# Designing a minibinder for a BRCT domain-containing protein

Our target is a BRCT domain-containing protein from a Rhodospirillaceae bacterium.

Target sequence: MAGKTLVFTGTLTAMGRAEAKMQAERYGARVSNTISKKTDYLIAGEAAGSKATKAQQLGITILSEEEWISLLDDYSS

Starting binder sequence: SMTIEELMRYYQRLFRKDKKARKRAKRIVRYVRKLERRGGKTRRGRRKIFRIANYLFRQNLKDWRASQ

Backbone model:
Amino acid sequence: MAGKTLVFTGTLTAMGRAEAKMQAERYGARVSNTISKKTDYLIAGEAAGSKATKAQQLGITILSEEEWISLLDDYSS
Amino acid sequence: SMTIEELMRYYQRLFRKDKKARKRAKRIVRYVRKLERRGGKTRRGRRKIFRIANYLFRQNLKDWRASQ
């Protein structure tokens, strides 16, 4: 994930937001609170709101929490 | 050969004496059971769920060891 910019939205159920941010940063990603055209992935937990809508409008890839964890597992190999 | 249920039982027992690790393990178990309801009926789905569960429990183990 080196050089990628991520945004988290909604409620994560498998891990906390702080843990998710730490995992992303461990693999070289930046975590932002705002969505922009520079955002590579939106990680959408439960009850994702306006950020998910904005991501769709900007053509940003949206990952579910399950897909996020699968991505982490791939990098931990 | 290890099933998802066996994996969960193993890690819950491993973490039982540490309050923080036990709580995180229970959270992981709830999440894994949610995944099983959605996709645990096929061999491919169970394999995927097993990988996710294993990853989450191993991260919990890493955090627990660092806190010792």

Every structure and effect we discuss is a model's prediction, plausible but untested by experiment.

## The binder's third helix

Our first trial changes the binder's Lys62 to Arg, and the variant's predicted binding surpasses that of the starting design. Both side chains put a positive charge near the target's Arg26, but arginine also packs against it. Flat guanidinium groups can stack despite their like charges, which may explain the gain. Nearby, the binder's Tyr55 picks up packing against the target's Gln23, while the binder's Gln59 loses its hydrogen bond to that residue. This variant becomes our baseline, the design to beat.

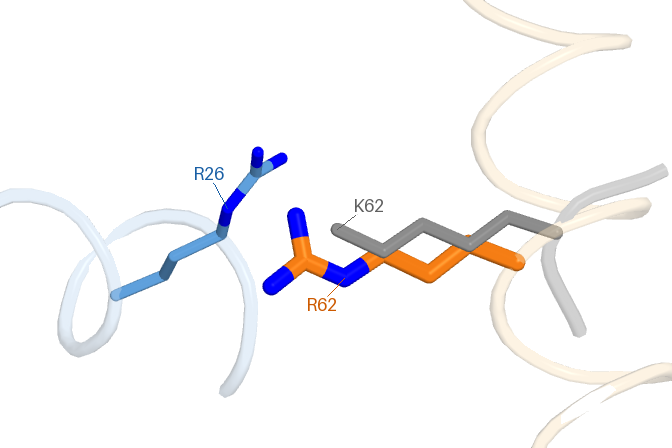
Lys62 to Arg beside the target's Arg26, with the old side chain in gray, the new one in orange and target residues in blue. Here and below, any dashes link polar atoms that lie close in one sampled model; the discussion ignores those that don't recur across predictions.

Next we change the binder's Ile52 to Phe, and the modelled effect is to weaken binding sharply. Isoleucine packs against the target's Glu66 and Ile69, whereas the variant has no reliable placement on the target. Both residues are hydrophobic, so the ring's size or shape is the likely trouble. We keep Ile52.

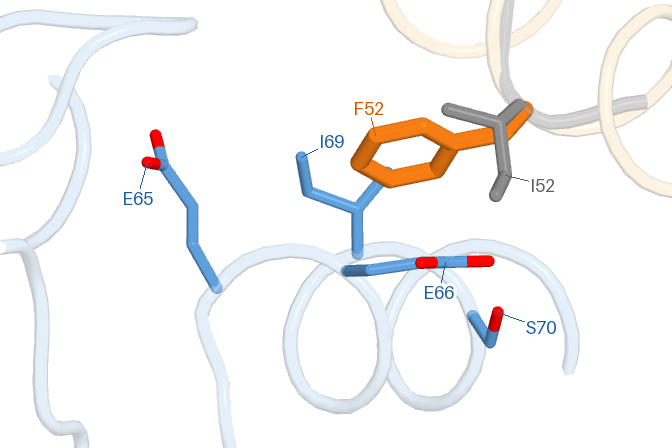
Ile52 to Phe, overlaid on the baseline pose, with the target's Glu65, Glu66, Ile69 and Ser70.

Now take the binder's Leu56 to Ile. Against the baseline, this variant loses heavily on predicted affinity. Leucine rests on the target's Ile69, and with its isomer the model cannot settle on a complex. Isoleucine branches closer to the backbone, which could spoil the packing or the helix. Leu56 stays.

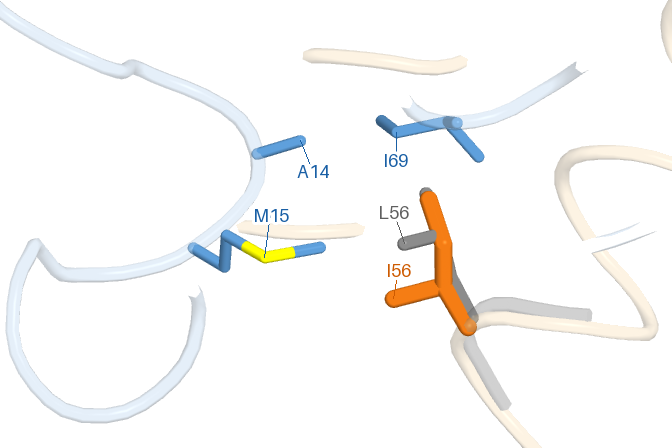
Leu56 to Ile, with the target's Ala14, Met15 and Ile69.

The next trial pairs Arg24 to Lys, in the binder's second helix, with Tyr55 to Arg. Computed binding trails far behind the baseline. Arg24 only grazes the target's Glu19, but Tyr55 hydrogen-bonds to the target's Gln23 and packs against Gln23, Ile69, Leu72, Asp73 and Ser76. The variant yields no dependable pose. Losing the ring is the natural suspect, though we cannot separate the two mutations, and we keep neither.

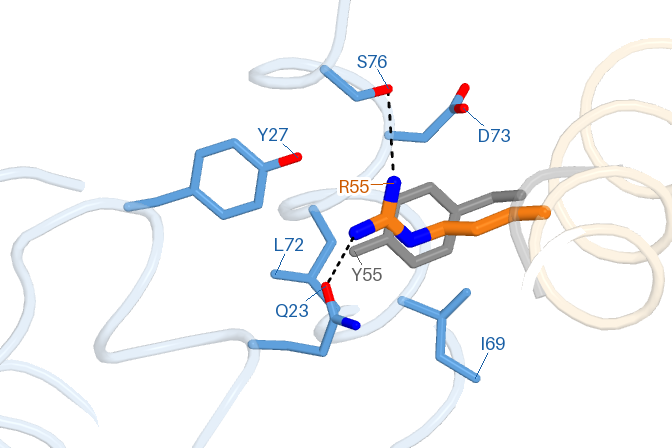
Tyr55 to Arg, with the target's Gln23, Tyr27, Ile69, Leu72, Asp73 and Ser76.

What about Ile52 to Thr together with Tyr55 to Lys? The pair is expected to weaken binding greatly. Both original binder residues pack on the target's Ile69, and with a small polar side chain and a flexible charged one in their place, the binding geometry becomes uncertain. Probably too much nonpolar surface is gone, although either mutation could be responsible. The baseline stands.

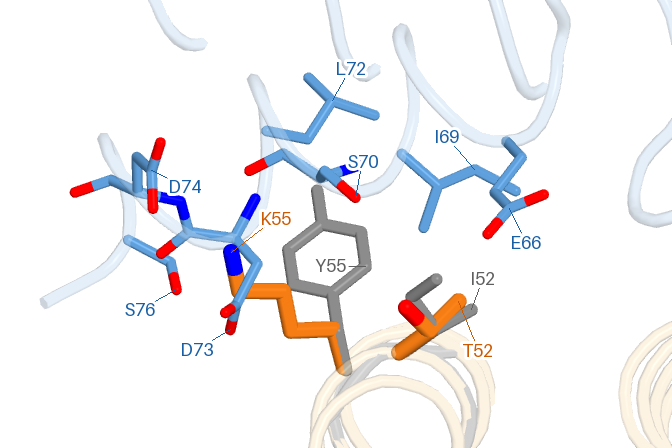
Tyr55 to Lys and Ile52 to Thr, overlaid on the baseline pose, with target residues including Glu66, Ile69, Leu72 and Asp73.

## Tyrosines on the second and third helices

Changing the binder's Tyr31 to Gln gives a variant that loses by a wide margin on predicted affinity. From the second helix, the tyrosine packs against the target's Thr13, Ala14 and Ile69 and hydrogen-bonds to the backbone of Glu66. With glutamine, no convincing complex emerges. An amide can make hydrogen bonds, but presumably cannot replace the ring's broad surface.

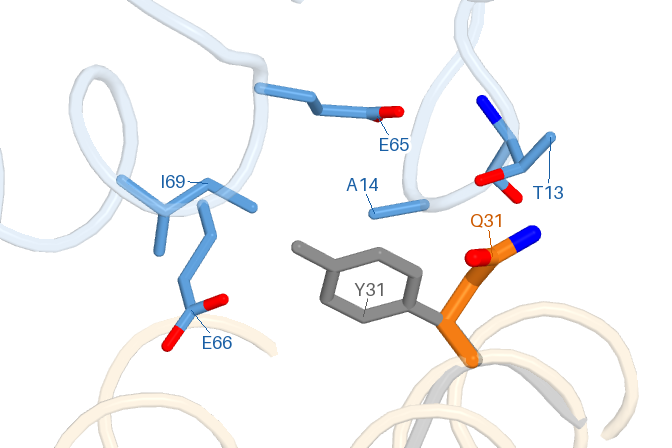
Tyr31 to Gln, overlaid on the baseline pose, with the target's Thr13, Ala14, Glu65, Glu66 and Ile69.

At the same position we try Tyr31 to Asp, and modelled binding falls far short of the baseline. Again there is no trustworthy pose. Aspartate brings a negative charge near the target's Glu65 and Glu66, but neutral glutamine also fares badly, so the missing ring is the simpler explanation. We keep Tyr31.

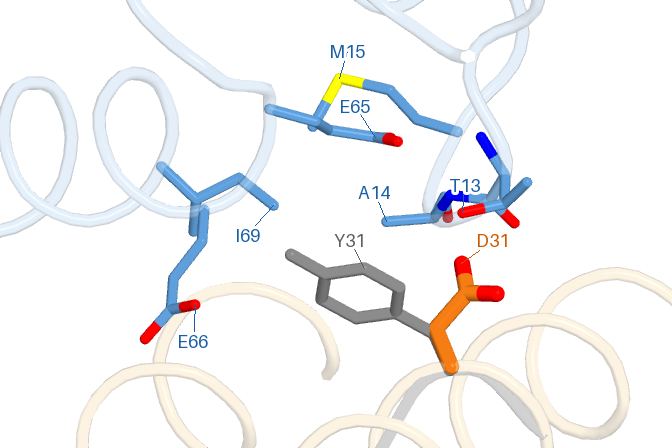
Tyr31 to Asp, overlaid on the baseline pose, with target residues including Thr13, Ala14, Glu66 and Ile69.

Now we combine Glu36 to Leu with Tyr55 to Trp, and the predicted effect is to strengthen binding. The binder's position 36 has no lasting contact with the target before or after. Tryptophan keeps tyrosine's packing on the target's Gln23, Ile69, Leu72 and Asp73, and it hydrogen-bonds to Ser76 where tyrosine bonded to Gln23. The larger ring may cover this patch better, but leucine could also help by favoring the helix. Both mutations enter the baseline.

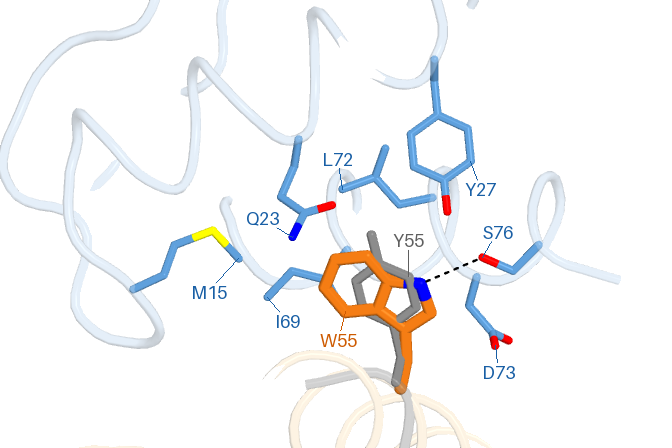
Tyr55 to Trp, with the target's Met15, Gln23, Tyr27, Ile69, Leu72, Asp73 and Ser76.

## The first and second helices

In the binder's first helix, we change Tyr10 to Lys. Against the baseline, this variant wins on computed affinity. Neither side chain holds a contact with the target, so the contacts do not explain the gain. We carry Lys10 forward.

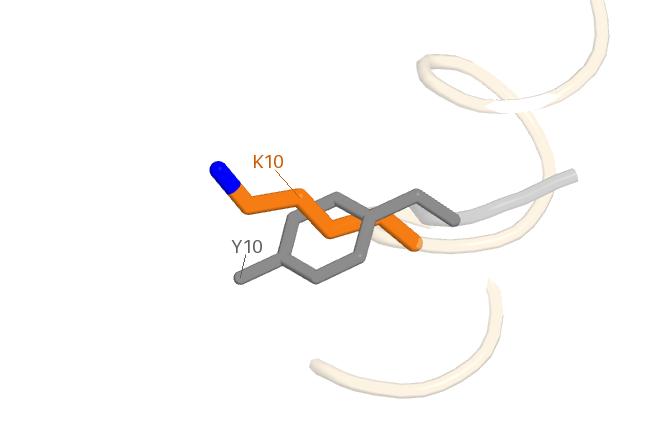
Tyr10 to Lys, with no target residue close enough to be drawn.

Next come Arg27 to Gln and Arg62 to Lys together, and their predicted binding trails the baseline. The binder's Arg27 hydrogen-bonds to the backbone of Leu12, Thr13 and Met15 in a target loop, and packs on Ala14 and Met15. Glutamine merely brushes Thr13. Meanwhile, Lys62 gives up the packing on the target's Arg26 but remains near its like charge.

Elsewhere, the binder's Arg24 gains a hydrogen bond to the target's Ala14 backbone, and the binder's Gln59 stops packing on Gln23. Since this trial also undoes our first improvement, we cannot pin the loss on position 27. Both arginines stay.

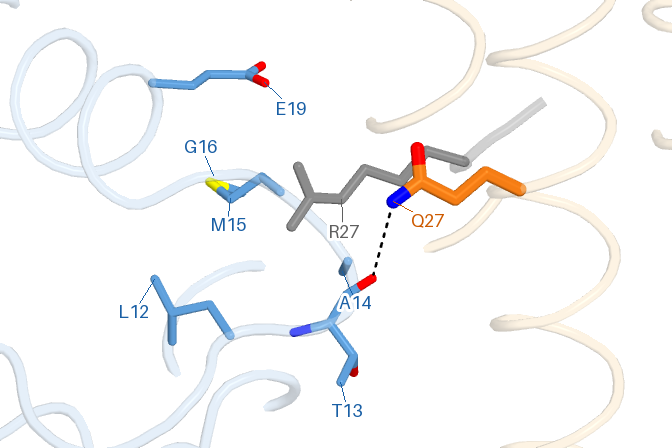
Arg27 to Gln, with the target's Leu12, Thr13, Ala14, Met15, Gly16 and Glu19.

The binder's Lys26 to Arg is expected to leave binding about as it is. Neither residue engages the target consistently, and the charge is unchanged, so there is little reason for a difference. We retain Lys26.

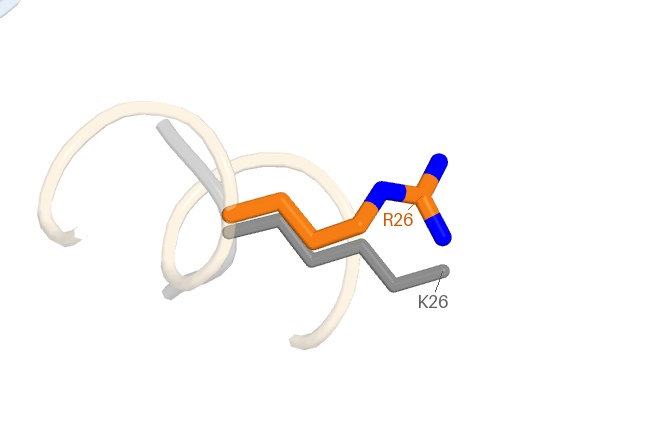
Lys26 to Arg, with no target residue near enough to show.

## Along the target's acidic helix

Back on the binder's third helix, we change Arg51 to Trp, and the variant loses badly on modelled affinity. Arginine forms salt bridges with the target's Asp73 and Asp74 and also packs on Asp73. With tryptophan, the model finds no secure way to dock the binder. A bulky neutral ring probably cannot stand in for a positive charge beside these carboxylates. Arg51 remains.

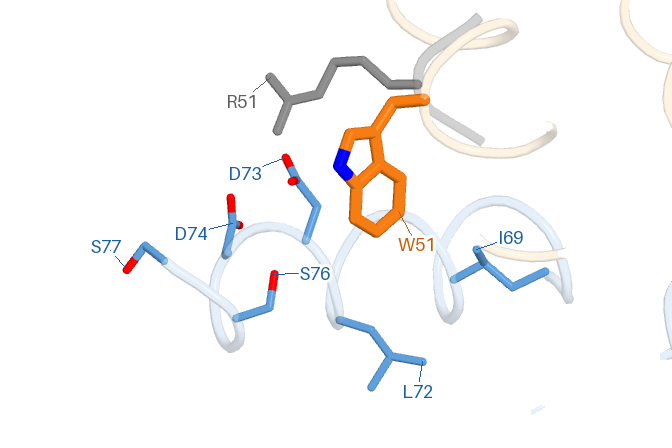
Arg51 to Trp, with target residues including Ile69, Leu72, Asp73 and Asp74.

With the binder's Trp55 changed to Phe, predicted binding falls below the baseline. In this baseline, tryptophan also reaches the target's Met15 and hydrogen-bonds to both Tyr27 and Ser76. Phenylalanine packs on Ile69, Leu72, Asp73 and Ser76, but loses those hydrogen bonds and the packing on Met15 and Gln23. The binder's Leu56 also loses touch with the target's Ala14. Ring size and hydrogen bonding may both matter, and we keep Trp55.

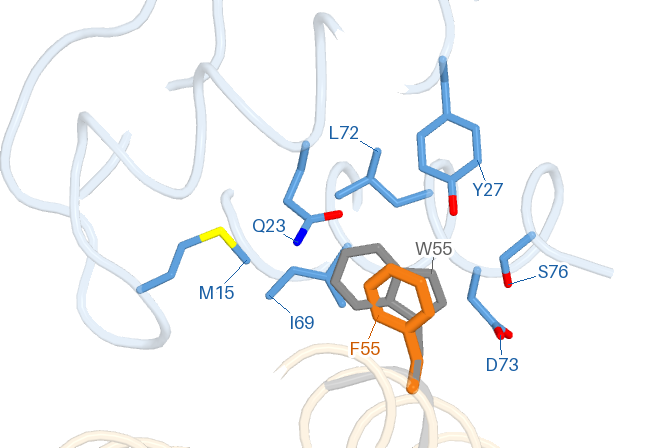
Trp55 to Phe, with the target's Met15, Gln23, Tyr27, Ile69, Leu72, Asp73 and Ser76.

Changing the binder's Lys48 to Asn is predicted to weaken binding severely. In the baseline, lysine makes only glancing contact with the target's Glu66 and Ser70, yet the variant has no well-defined pose. Such light contacts do not account for so large a loss, although Lys48 does form a salt bridge with Glu66 in the starting design.

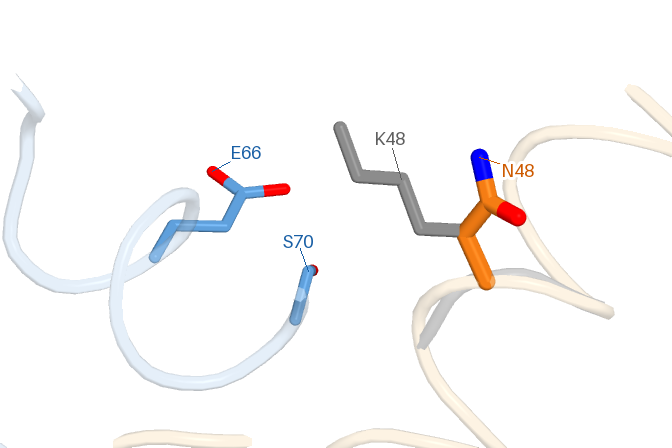
Lys48 to Asn, overlaid on the baseline pose, with the target's Glu66 and Ser70.

Then we try Lys48 to Ala, which loses to the baseline by a large margin on expected affinity. Its placement is also unresolved. Alanine suits helices well, so asparagine's poor helix preference cannot be the common cause. Both mutations remove a long, positive side chain near the target's Glu66, which suggests that electrostatic attraction matters here. We keep Lys48.

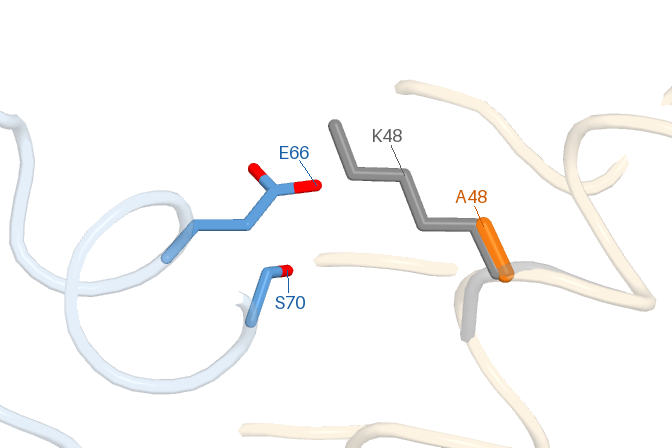
Lys48 to Ala, overlaid on the baseline pose, with the target's Glu66 and Ser70.

## Around the target's Glu19

We change the binder's Arg24 to His, and computed binding trails that of the baseline. Arg24 by now forms a salt bridge with the target's Glu19, while the shorter, mostly neutral histidine holds no regular contact. The binder's Arg27 also loses its hydrogen bonds to the backbone of the target's Leu12, Thr13 and Met15. The salt bridge may help hold this part of the helix against the loop. Arg24 stays.

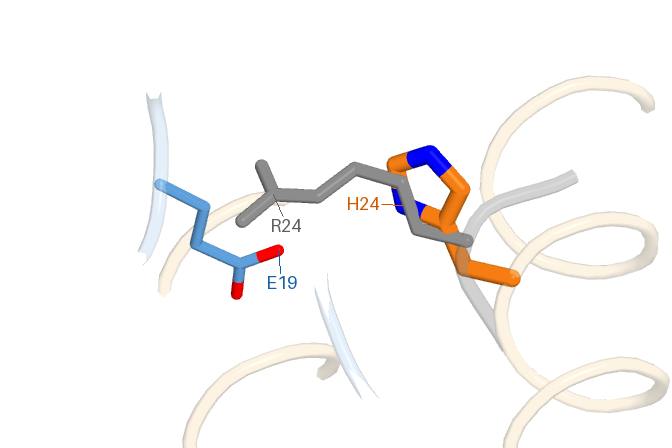
Arg24 to His, with the target's Glu19.

On the binder's third helix, Asp63 to Tyr leaves predicted binding roughly unchanged. Aspartate hardly reaches the target's Arg26, whereas tyrosine hydrogen-bonds to the target's Glu19 and Gln23 and packs on Glu19 and Met22. The binder's Arg27 gains packing on Thr13 but loses its hydrogen bonds to the loop backbone. These gains and losses may cancel, and we keep Asp63.

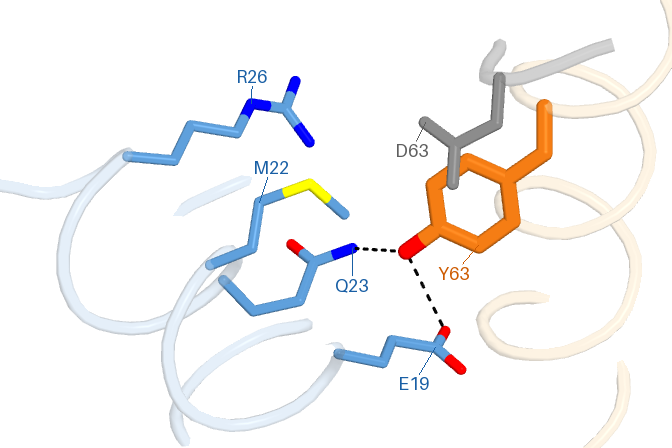
Asp63 to Tyr, with the target's Glu19, Met22, Gln23 and Arg26.

## The whole interface

Our best design carries Tyr10 to Lys, Glu36 to Leu, Tyr55 to Trp and Lys62 to Arg. It is predicted to bind far better than the starting design, and the model is confident about its interface.

Final binder sequence: SMTIEELMRKYQRLFRKDKKARKRAKRIVRYVRKLLRRGGKTRRGRRKIFRIANWLFRQNLRDWRASQ

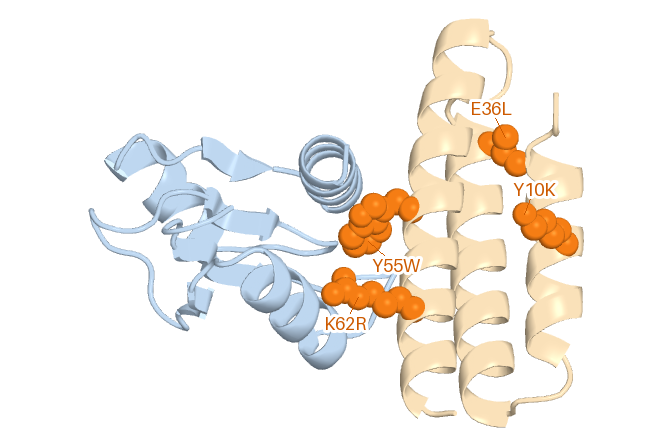
The final complex, with the target in pale blue, the binder in pale orange and side chains that differ from the start as orange spheres.

So what does this target want? The predictions favor close packing around its Ile69, supplied by the binder's Tyr31, Ile52, Leu56 and Trp55. They favor a ring at 31, precisely shaped aliphatic side chains at 52 and 56, and a large aromatic that can hydrogen-bond at 55.

Around that core, they favor positive binder residues facing the target's acidic ones: Arg51 at Asp73 and Asp74, Lys48 near Glu66, and Arg24 at Glu19. The binder's Arg62 is preferred to lysine against the target's Arg26. The binder's Arg27 holds the target's loop backbone, though it is never mutated alone. The binder's Lys34 pairs with Glu46, Leu35 packs on Glu66 and Gln59 packs on Gln23, all untested by mutation.

The predictions argue against putting polar or charged side chains in the core, reshaping positions 52 and 56, shrinking the ring at 55, or removing the positive charges at 24, 48 and 51. They also caution us that extra contacts, like those at position 63, need not make a better design.